Interviewer: An arginine on a loop of the target, an ASCH domain-containing protein from Nostocales, meets both helices of this minibinder.

The target sequence is: METLLISLKRQHCNNIFNGKKTIELRKRCPRFYSTTMGKIFPQFTKIMIYETTIHKIIGTVEAGEIITRFKDEWSEDEISSLCIIKDEIASYQGDRKGVGIKISNPKKFNTPIPIRVMISNFGIRPPQQFKYLDNETTKRLISYGENGLQ

The starting binder is: VTAAELRDEAAEIARDIRSRLAYFLTGKLPPGVGGSSSVPAALRMSPAQRREFLANLRNHVRDYRETLRQLRAQ

The two are predicted to dock like this:
């Protein structure tokens, strides 16, 4: 099972781990599948979060349903869960449908993983948008973040 | 953004595009992902679902080409 690695600024990271932000906005939809009812779900169950402000992987969230909206179709509840103002949504996604990934169960690492360790020990760099981590890499990263050694 | 970061991004988008095409044409998903099938996903989709899937794929192709353009400008 793959994991999605994303980069986020401190404010969004804080809002995820304090429970305010329950939808993550992206311009490009990650790999998904559709149900017979037309719902969209990710081809992964975890999102690993790299905080750009401190240059470290700080933890994980669980990924749920994907919703897509044109810039003026987000409900007030969805905008609140995105933790971003309406004008910034419009600026971010433009004329594309924006992609909201529902997120839950945030878990911080005991030992956030510095970028130097990401590169030297794992051979990964922070993504521009997002990237996929294979299951073995994901397990090694989680073990490092929980235990501080690999 | 460095050239190394752009190369990494281009490679990632290309892998993503190939995986989406494999799913669309064969129904196969990575191990452990729900919804995998021996029937091509295209055949299980409504016309609206196919249009949305292909629109998302076009967005990835556009972003791949833009990434390559930026890399060449380095």

What surrounds that arginine?

Designer: The target's Arg28 lies in a positively charged site with Arg31, Arg96, Arg125 and Lys131. All structures and outcomes here are computed predictions, with no assay behind them. Each variant is compared with its parent, the best design so far.

Interviewer: The binder's loop residue Val33 rests against the target's Tyr33 and Gln43. Should Val33 to Ala be avoided?

Designer: No, it improves predicted binding and becomes the parent. Alanine only grazes the target's Met1 and Gln43, so valine's packing seems dispensable, though the contacts don't explain the gain.

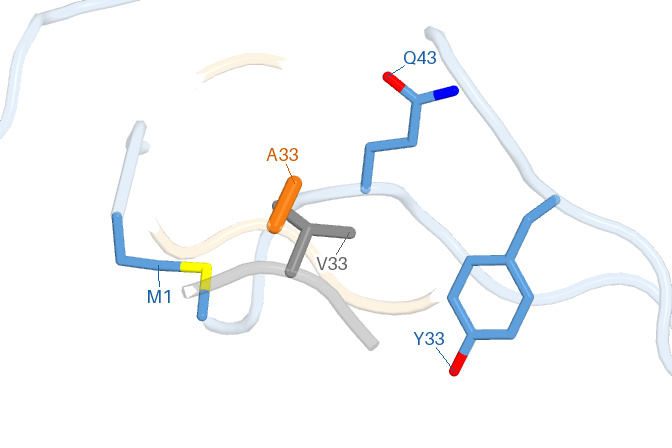
Val33 to Ala near the target's Met1, Tyr33 and Gln43, with the old side chain gray, the new one orange and target residues blue. In every panel, a dashed line is a polar contact in that particular model; the discussion ignores those that don't recur across predictions.

Interviewer: Glu9, on the first helix, forms a salt bridge with the target's Arg28, packs against Gln128 and hydrogen-bonds to its backbone. True or false: Glu9 to Asp would outperform the parent.

Designer: False, it is predicted to underperform. Aspartate keeps the packing but loses both polar links. It has the same charge with one carbon less, so reach probably matters.

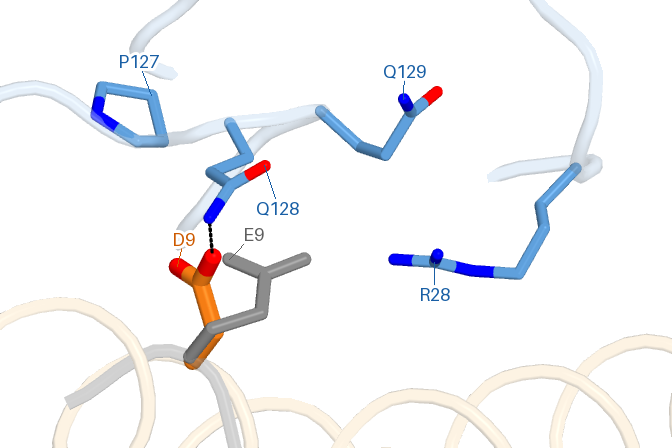
Glu9 to Asp beside the target's Arg28 and Gln128.

Interviewer: Take Glu12 to Val with Asp63 to Gln. Glu12 lies against the target's Lys131 and hydrogen-bonds to Tyr132's backbone, while Asp63, on the second helix, pairs with Arg28 and Arg96. Is binding tighter or looser?

Designer: Far looser in the prediction, with no reliable placement on the target. Removing two negative charges from a positive site is a plausible cause, but neither mutation can be blamed individually.

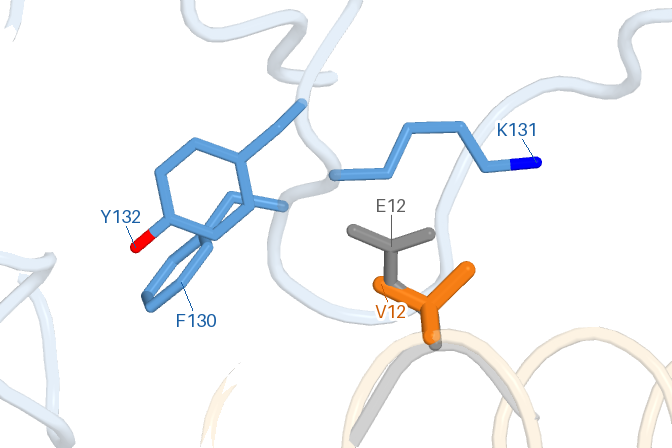
Glu12 to Val, laid onto the parent's pose, by the target's Lys131 and Tyr132.

Interviewer: Asp16, on the first helix, forms a salt bridge with the target's Arg31 and both packs and hydrogen-bonds with Tyr132. Should Asp16 to Ala be avoided together with Glu9 to Thr, at the Arg28 and Gln128 contact?

Designer: Yes, predicted binding drops sharply, and no convincing complex emerges. Neither replacement can pair with an arginine, which probably accounts for it, although their shares are unknown.

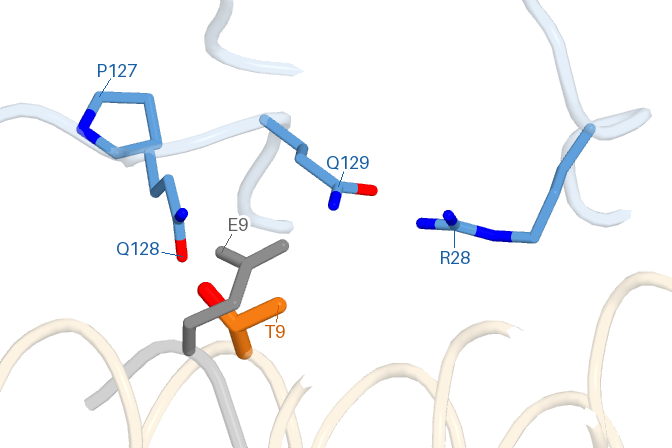
Glu9 to Thr near the target's Arg28 and Gln128.

Interviewer: True or false: Glu9 to Met, alone at that same contact, would beat the parent.

Designer: False, the computed binding is weaker. Methionine still leans on Gln128 but makes neither polar link, and the binder's Ile13 loses contact with Arg28. Together with the aspartate result, this suggests the position needs both length and a carboxylate.

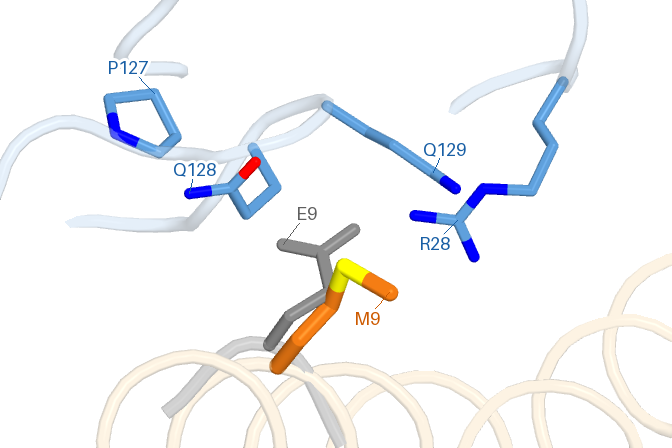
Glu9 to Met beside the target's Arg28 and Gln128.

Interviewer: Gly32, in the loop, just brushes the target's Met1, and Glu52, on the second helix, rests on its Ile40. Does Gly32 to Val with Glu52 to Ala bind more tightly or more loosely?

Designer: More tightly, as modelled, and this becomes the parent. Neither new residue keeps a target contact. Elsewhere, the binder's Glu9 gains a hydrogen bond to Gln129's backbone and its Arg62 a salt bridge with Asp95, while contacts with the target's Phe32 and Thr35 disappear. The benefit may be indirect, and cannot be assigned to either mutation.

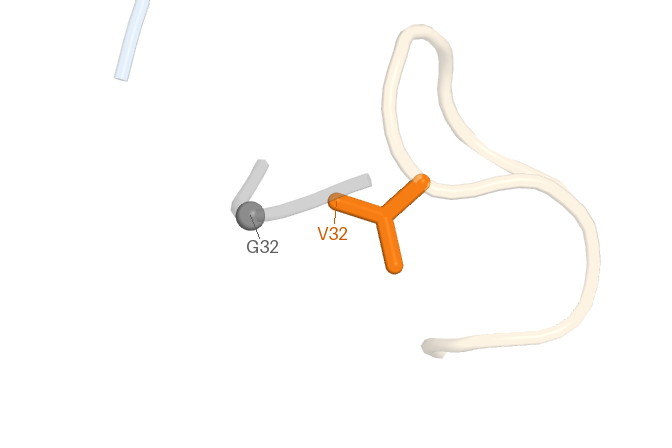
Gly32 to Val, with the old binder laid onto the new pose and no target residue close enough to draw.

Interviewer: In this parent, Asp16 pairs with the target's Arg31 and packs against Tyr132. Should Asp16 to Gln be avoided?

Designer: Yes, predicted binding falls steeply. Glutamine retains the Tyr132 packing but loses the salt bridge, so a neutral amide appears a poor substitute for the charge.

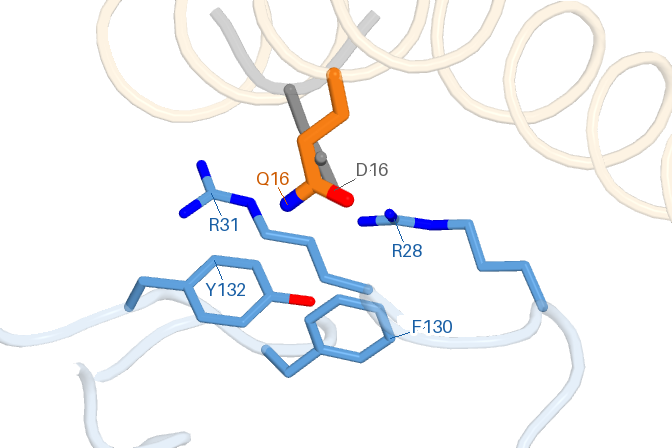
Asp16 to Gln by the target's Arg31 and Tyr132.

Interviewer: Asn59, on the second helix, lies against the target's Arg96. True or false: Asn59 to Phe with Asp16 to Gln, at the Arg31 contact, would outperform the parent.

Designer: False, it is expected to do far worse, and its position on the target is uncertain. The glutamine is already damaging alone, so this says little about phenylalanine.

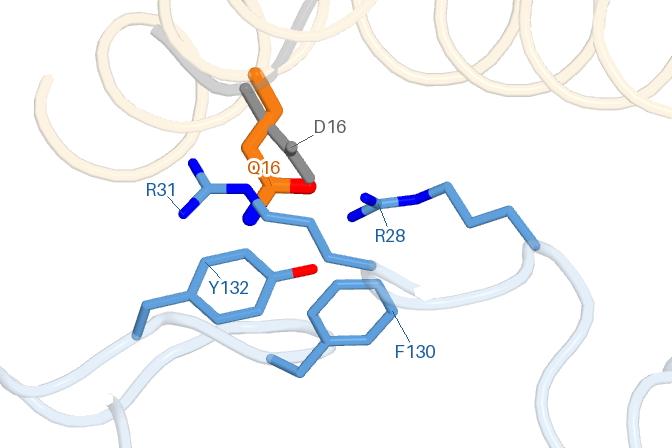
Asp16 to Gln, laid onto the parent's pose, near the target's Arg31 and Tyr132.

Interviewer: Gly34, in the loop, has no lasting target contact. Is Gly34 to Glu tighter or looser?

Designer: Neither; it is predicted to bind about as well, and the parent stays. The glutamate finds no steady partner, and negative charge alone apparently adds little.

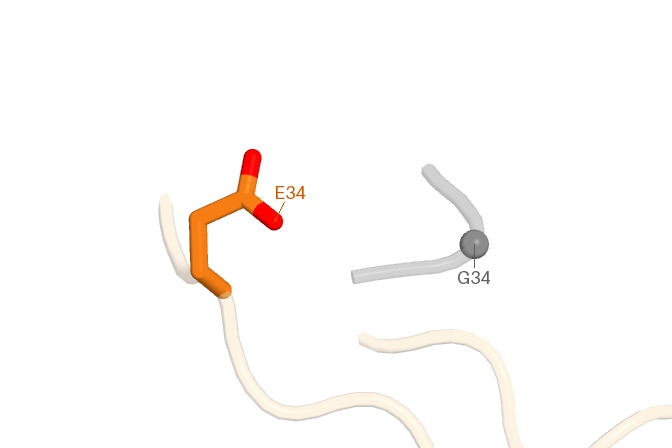
Gly34 to Glu, with the old binder laid onto the new pose and no target residue close enough to draw.

Interviewer: Should we avoid combining Gly34 to Glu, away from the interface, with Asp16 to Gln, facing the target's Arg31?

Designer: Yes, computed binding is far weaker, with no dependable pose. The pair preserves net charge, which suggests that where the acid sits matters more than the total.

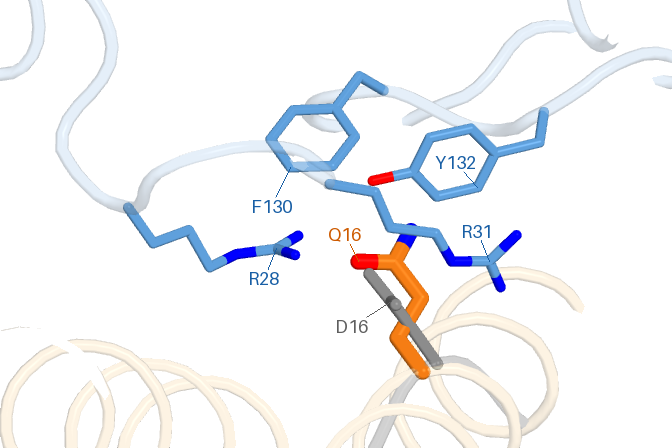
Asp16 to Gln, laid onto the parent's pose, beside the target's Arg31 and Tyr132.

Interviewer: Glu5, early in the first helix, grazes the target's Gln128, and Gln49, on the second, grazes its Ser34. True or false: Glu5 to Asp with Gln49 to Arg would outperform the parent.

Designer: True, it is predicted to outperform it, and it becomes the parent. Asp5 forms a salt bridge with the target's Arg125, while Arg49 has no steady contact. Meanwhile, Arg28 loses its salt bridge with the binder's Glu9 and its hydrogen bond with His60. The new ion pair may outweigh those losses, but neither mutation is isolated.

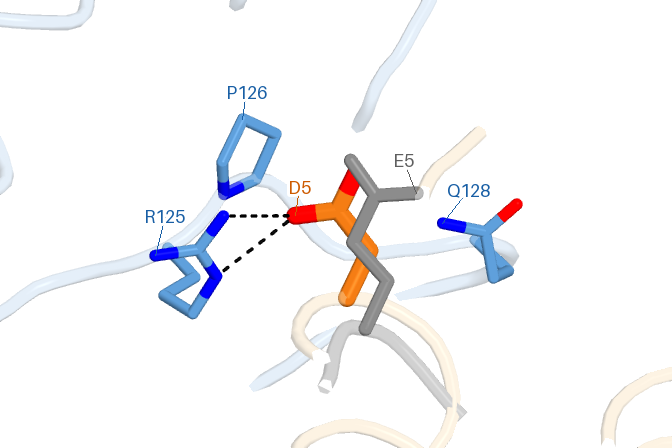
Glu5 to Asp near the target's Arg125 and Gln128.

Interviewer: Now pair Gly34 to Glu, still clear of the target, with Asn59 to Phe, at its Arg96. Tighter or looser?

Designer: Much looser, by prediction. Glu34 stays unengaged and Phe59 packs against Arg96. The binder's Ser19 and Arg20 gain contacts with Arg31, but its Ala4, Leu6 and Glu9 lose packing with Arg125, Gln128 and Pro127, respectively. I suspect the bulky ring, since Glu34 was harmless in the previous parent.

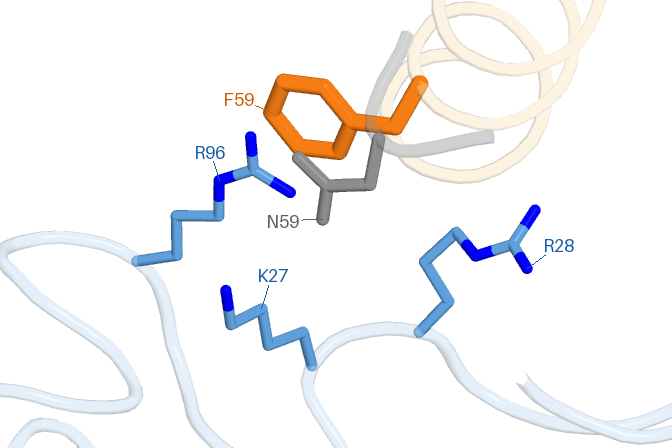
Asn59 to Phe by the target's Lys27, Arg28 and Arg96.

Interviewer: Ala52 makes no steady target contact. Should Ala52 to Glu, restoring the original residue, be avoided?

Designer: Not necessarily; it is neutral in the prediction, and the parent keeps alanine. Glutamate forms a salt bridge with the target's Lys97. An ion pair at the edge may barely repay the cost of displacing water.

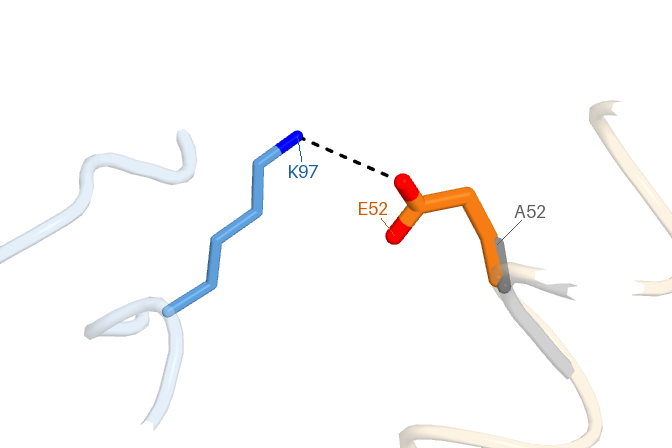
Ala52 to Glu beside the target's Lys97.

Interviewer: True or false: Gly34 to Glu alone, at that untouched loop position, would beat the current parent.

Designer: False, the two are predicted to roughly tie, so glycine stays. Again the glutamate engages nothing, which strengthens the case against Phe59 in their pairing.

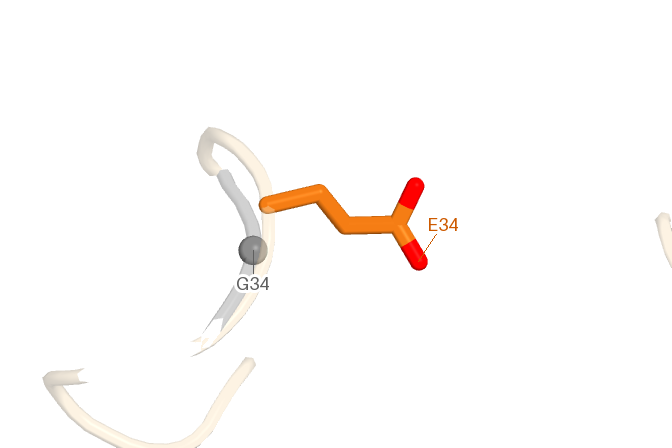
Gly34 to Glu, with no target residue close enough to draw.

Interviewer: Arg15, on the first helix, has no regular target partner. Does Arg15 to Lys with Asn59 to Phe, against the target's Arg96, bind more tightly or more loosely?

Designer: Far more loosely in the model, which yields no trustworthy arrangement. Lysine preserves the charge, so phenylalanine is the likelier cause, though lysine's own effect is unknown.

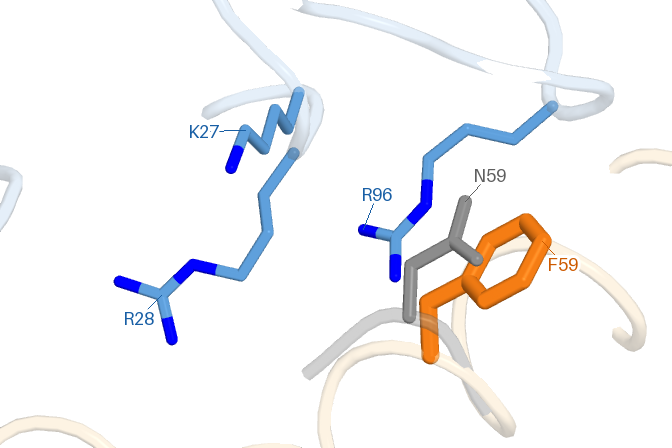
Asn59 to Phe near the target's Lys27, Arg28 and Arg96.

Interviewer: Asp16's only steady contact is now its salt bridge with the target's Arg31. Should Asp16 to Gln be avoided in this parent?

Designer: Yes, expected binding drops heavily, and the binder has no clear resting place. Even with Asp5 present, the Arg31 pairing seems to be an anchor.

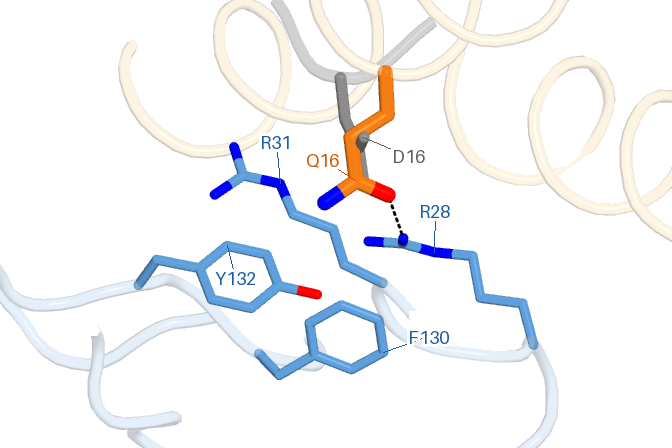
Asp16 to Gln near the target's Arg28 and Arg31.

Interviewer: True or false: Asp16 to Gln with Asn59 to Phe, changing the Arg31 and Arg96 contacts, would outperform this parent.

Designer: False, it is predicted to fall far short, again without a credible pose. The ring evidently cannot make up for the missing charge.

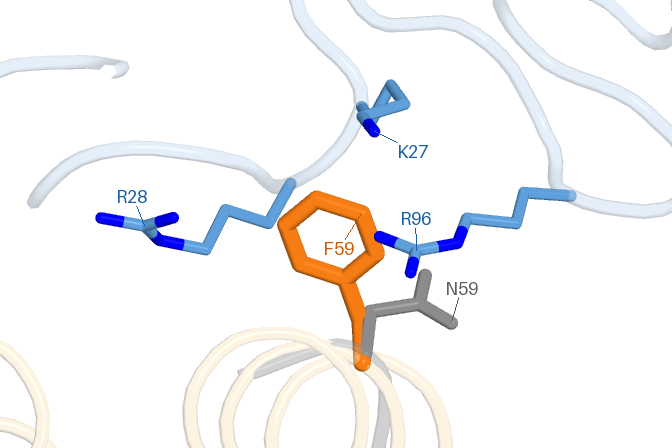
Asn59 to Phe, laid onto the parent's pose, by the target's Arg28 and Arg96.

Interviewer: And Asn59 to Phe by itself, where asparagine rests on the target's Arg96? Tighter or looser?

Designer: Far looser, as computed. The ring packs against both Arg28 and Arg96, but the binder shifts. It gains contacts with the target's Pro30 and Arg31 while losing packing with Arg125, Pro127 and Gln128. Aromatic rings often stack well on arginine, yet here the bulk probably levers the start of the first helix away.

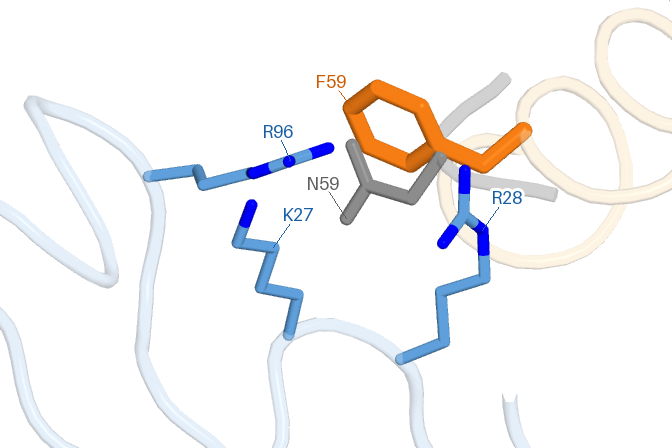
Asn59 to Phe beside the target's Arg28 and Arg96.

Interviewer: Ile13, on the first helix, packs against the target's Arg28. Should Ile13 to Phe be avoided?

Designer: Yes, predicted binding is much weaker. Phenylalanine holds no steady target contact, and the pose moves, again gaining at Pro30 and Arg31 while losing at Arg125 and Gln128. The space beside Arg28 probably suits a more compact side chain.

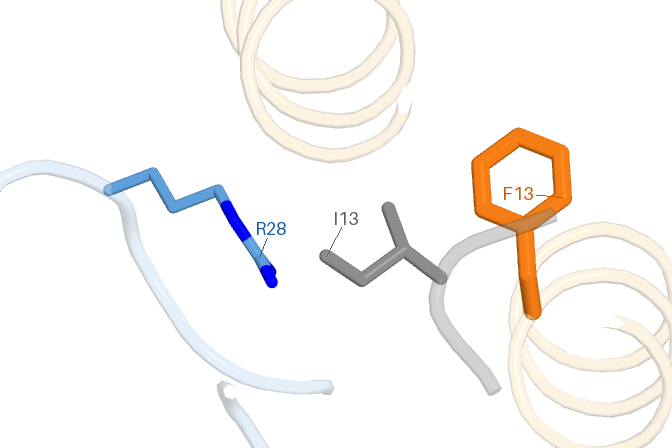
Ile13 to Phe near the target's Arg28.

Interviewer: Which design is best overall?

Designer: The one carrying Glu5 to Asp, Gly32 to Val, Val33 to Ala, Gln49 to Arg and Glu52 to Ala. It is predicted to bind far better than the start, with a confidently modelled interface.

Its sequence is: VTAADLRDEAAEIARDIRSRLAYFLTGKLPPVAGGSSSVPAALRMSPARRRAFLANLRNHVRDYRETLRQLRAQ

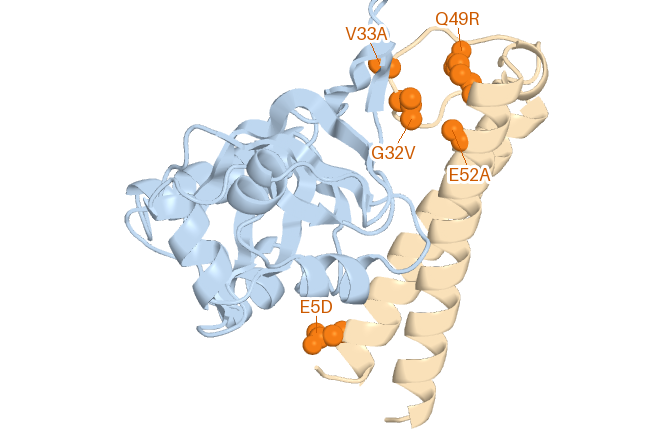
The final complex, with the target pale blue, the binder pale orange and side chains that differ from the start as orange spheres.

Interviewer: What does this target want from a binder?

Designer: The predictions favor precisely placed acids. The clearest case is the binder's Asp16, facing the target's Arg31. Glu9 appears to need both its length and its carboxylate, and in the final design it hydrogen-bonds to the backbone of the target's Gln128 and Gln129.

The binder's Asp5 pairs with Arg125, Asp8 with Lys131, and Asp63 with Arg28 and Arg96, while its Glu12 bonds to Tyr132's backbone and its Arg62 pairs with Asp95. Their individual contributions are less certain, because none is changed alone.

Against the target's Arg28 and Arg96, the predictions favor the binder's compact Ile13 and Asn59, and in the binder's loop they prefer alanine to valine at 33. They argue against neutralizing the interface acids, shortening Glu9, or placing phenylalanine at 13 or 59. Extra acids at binder positions 34 or 52 bring no predicted gain.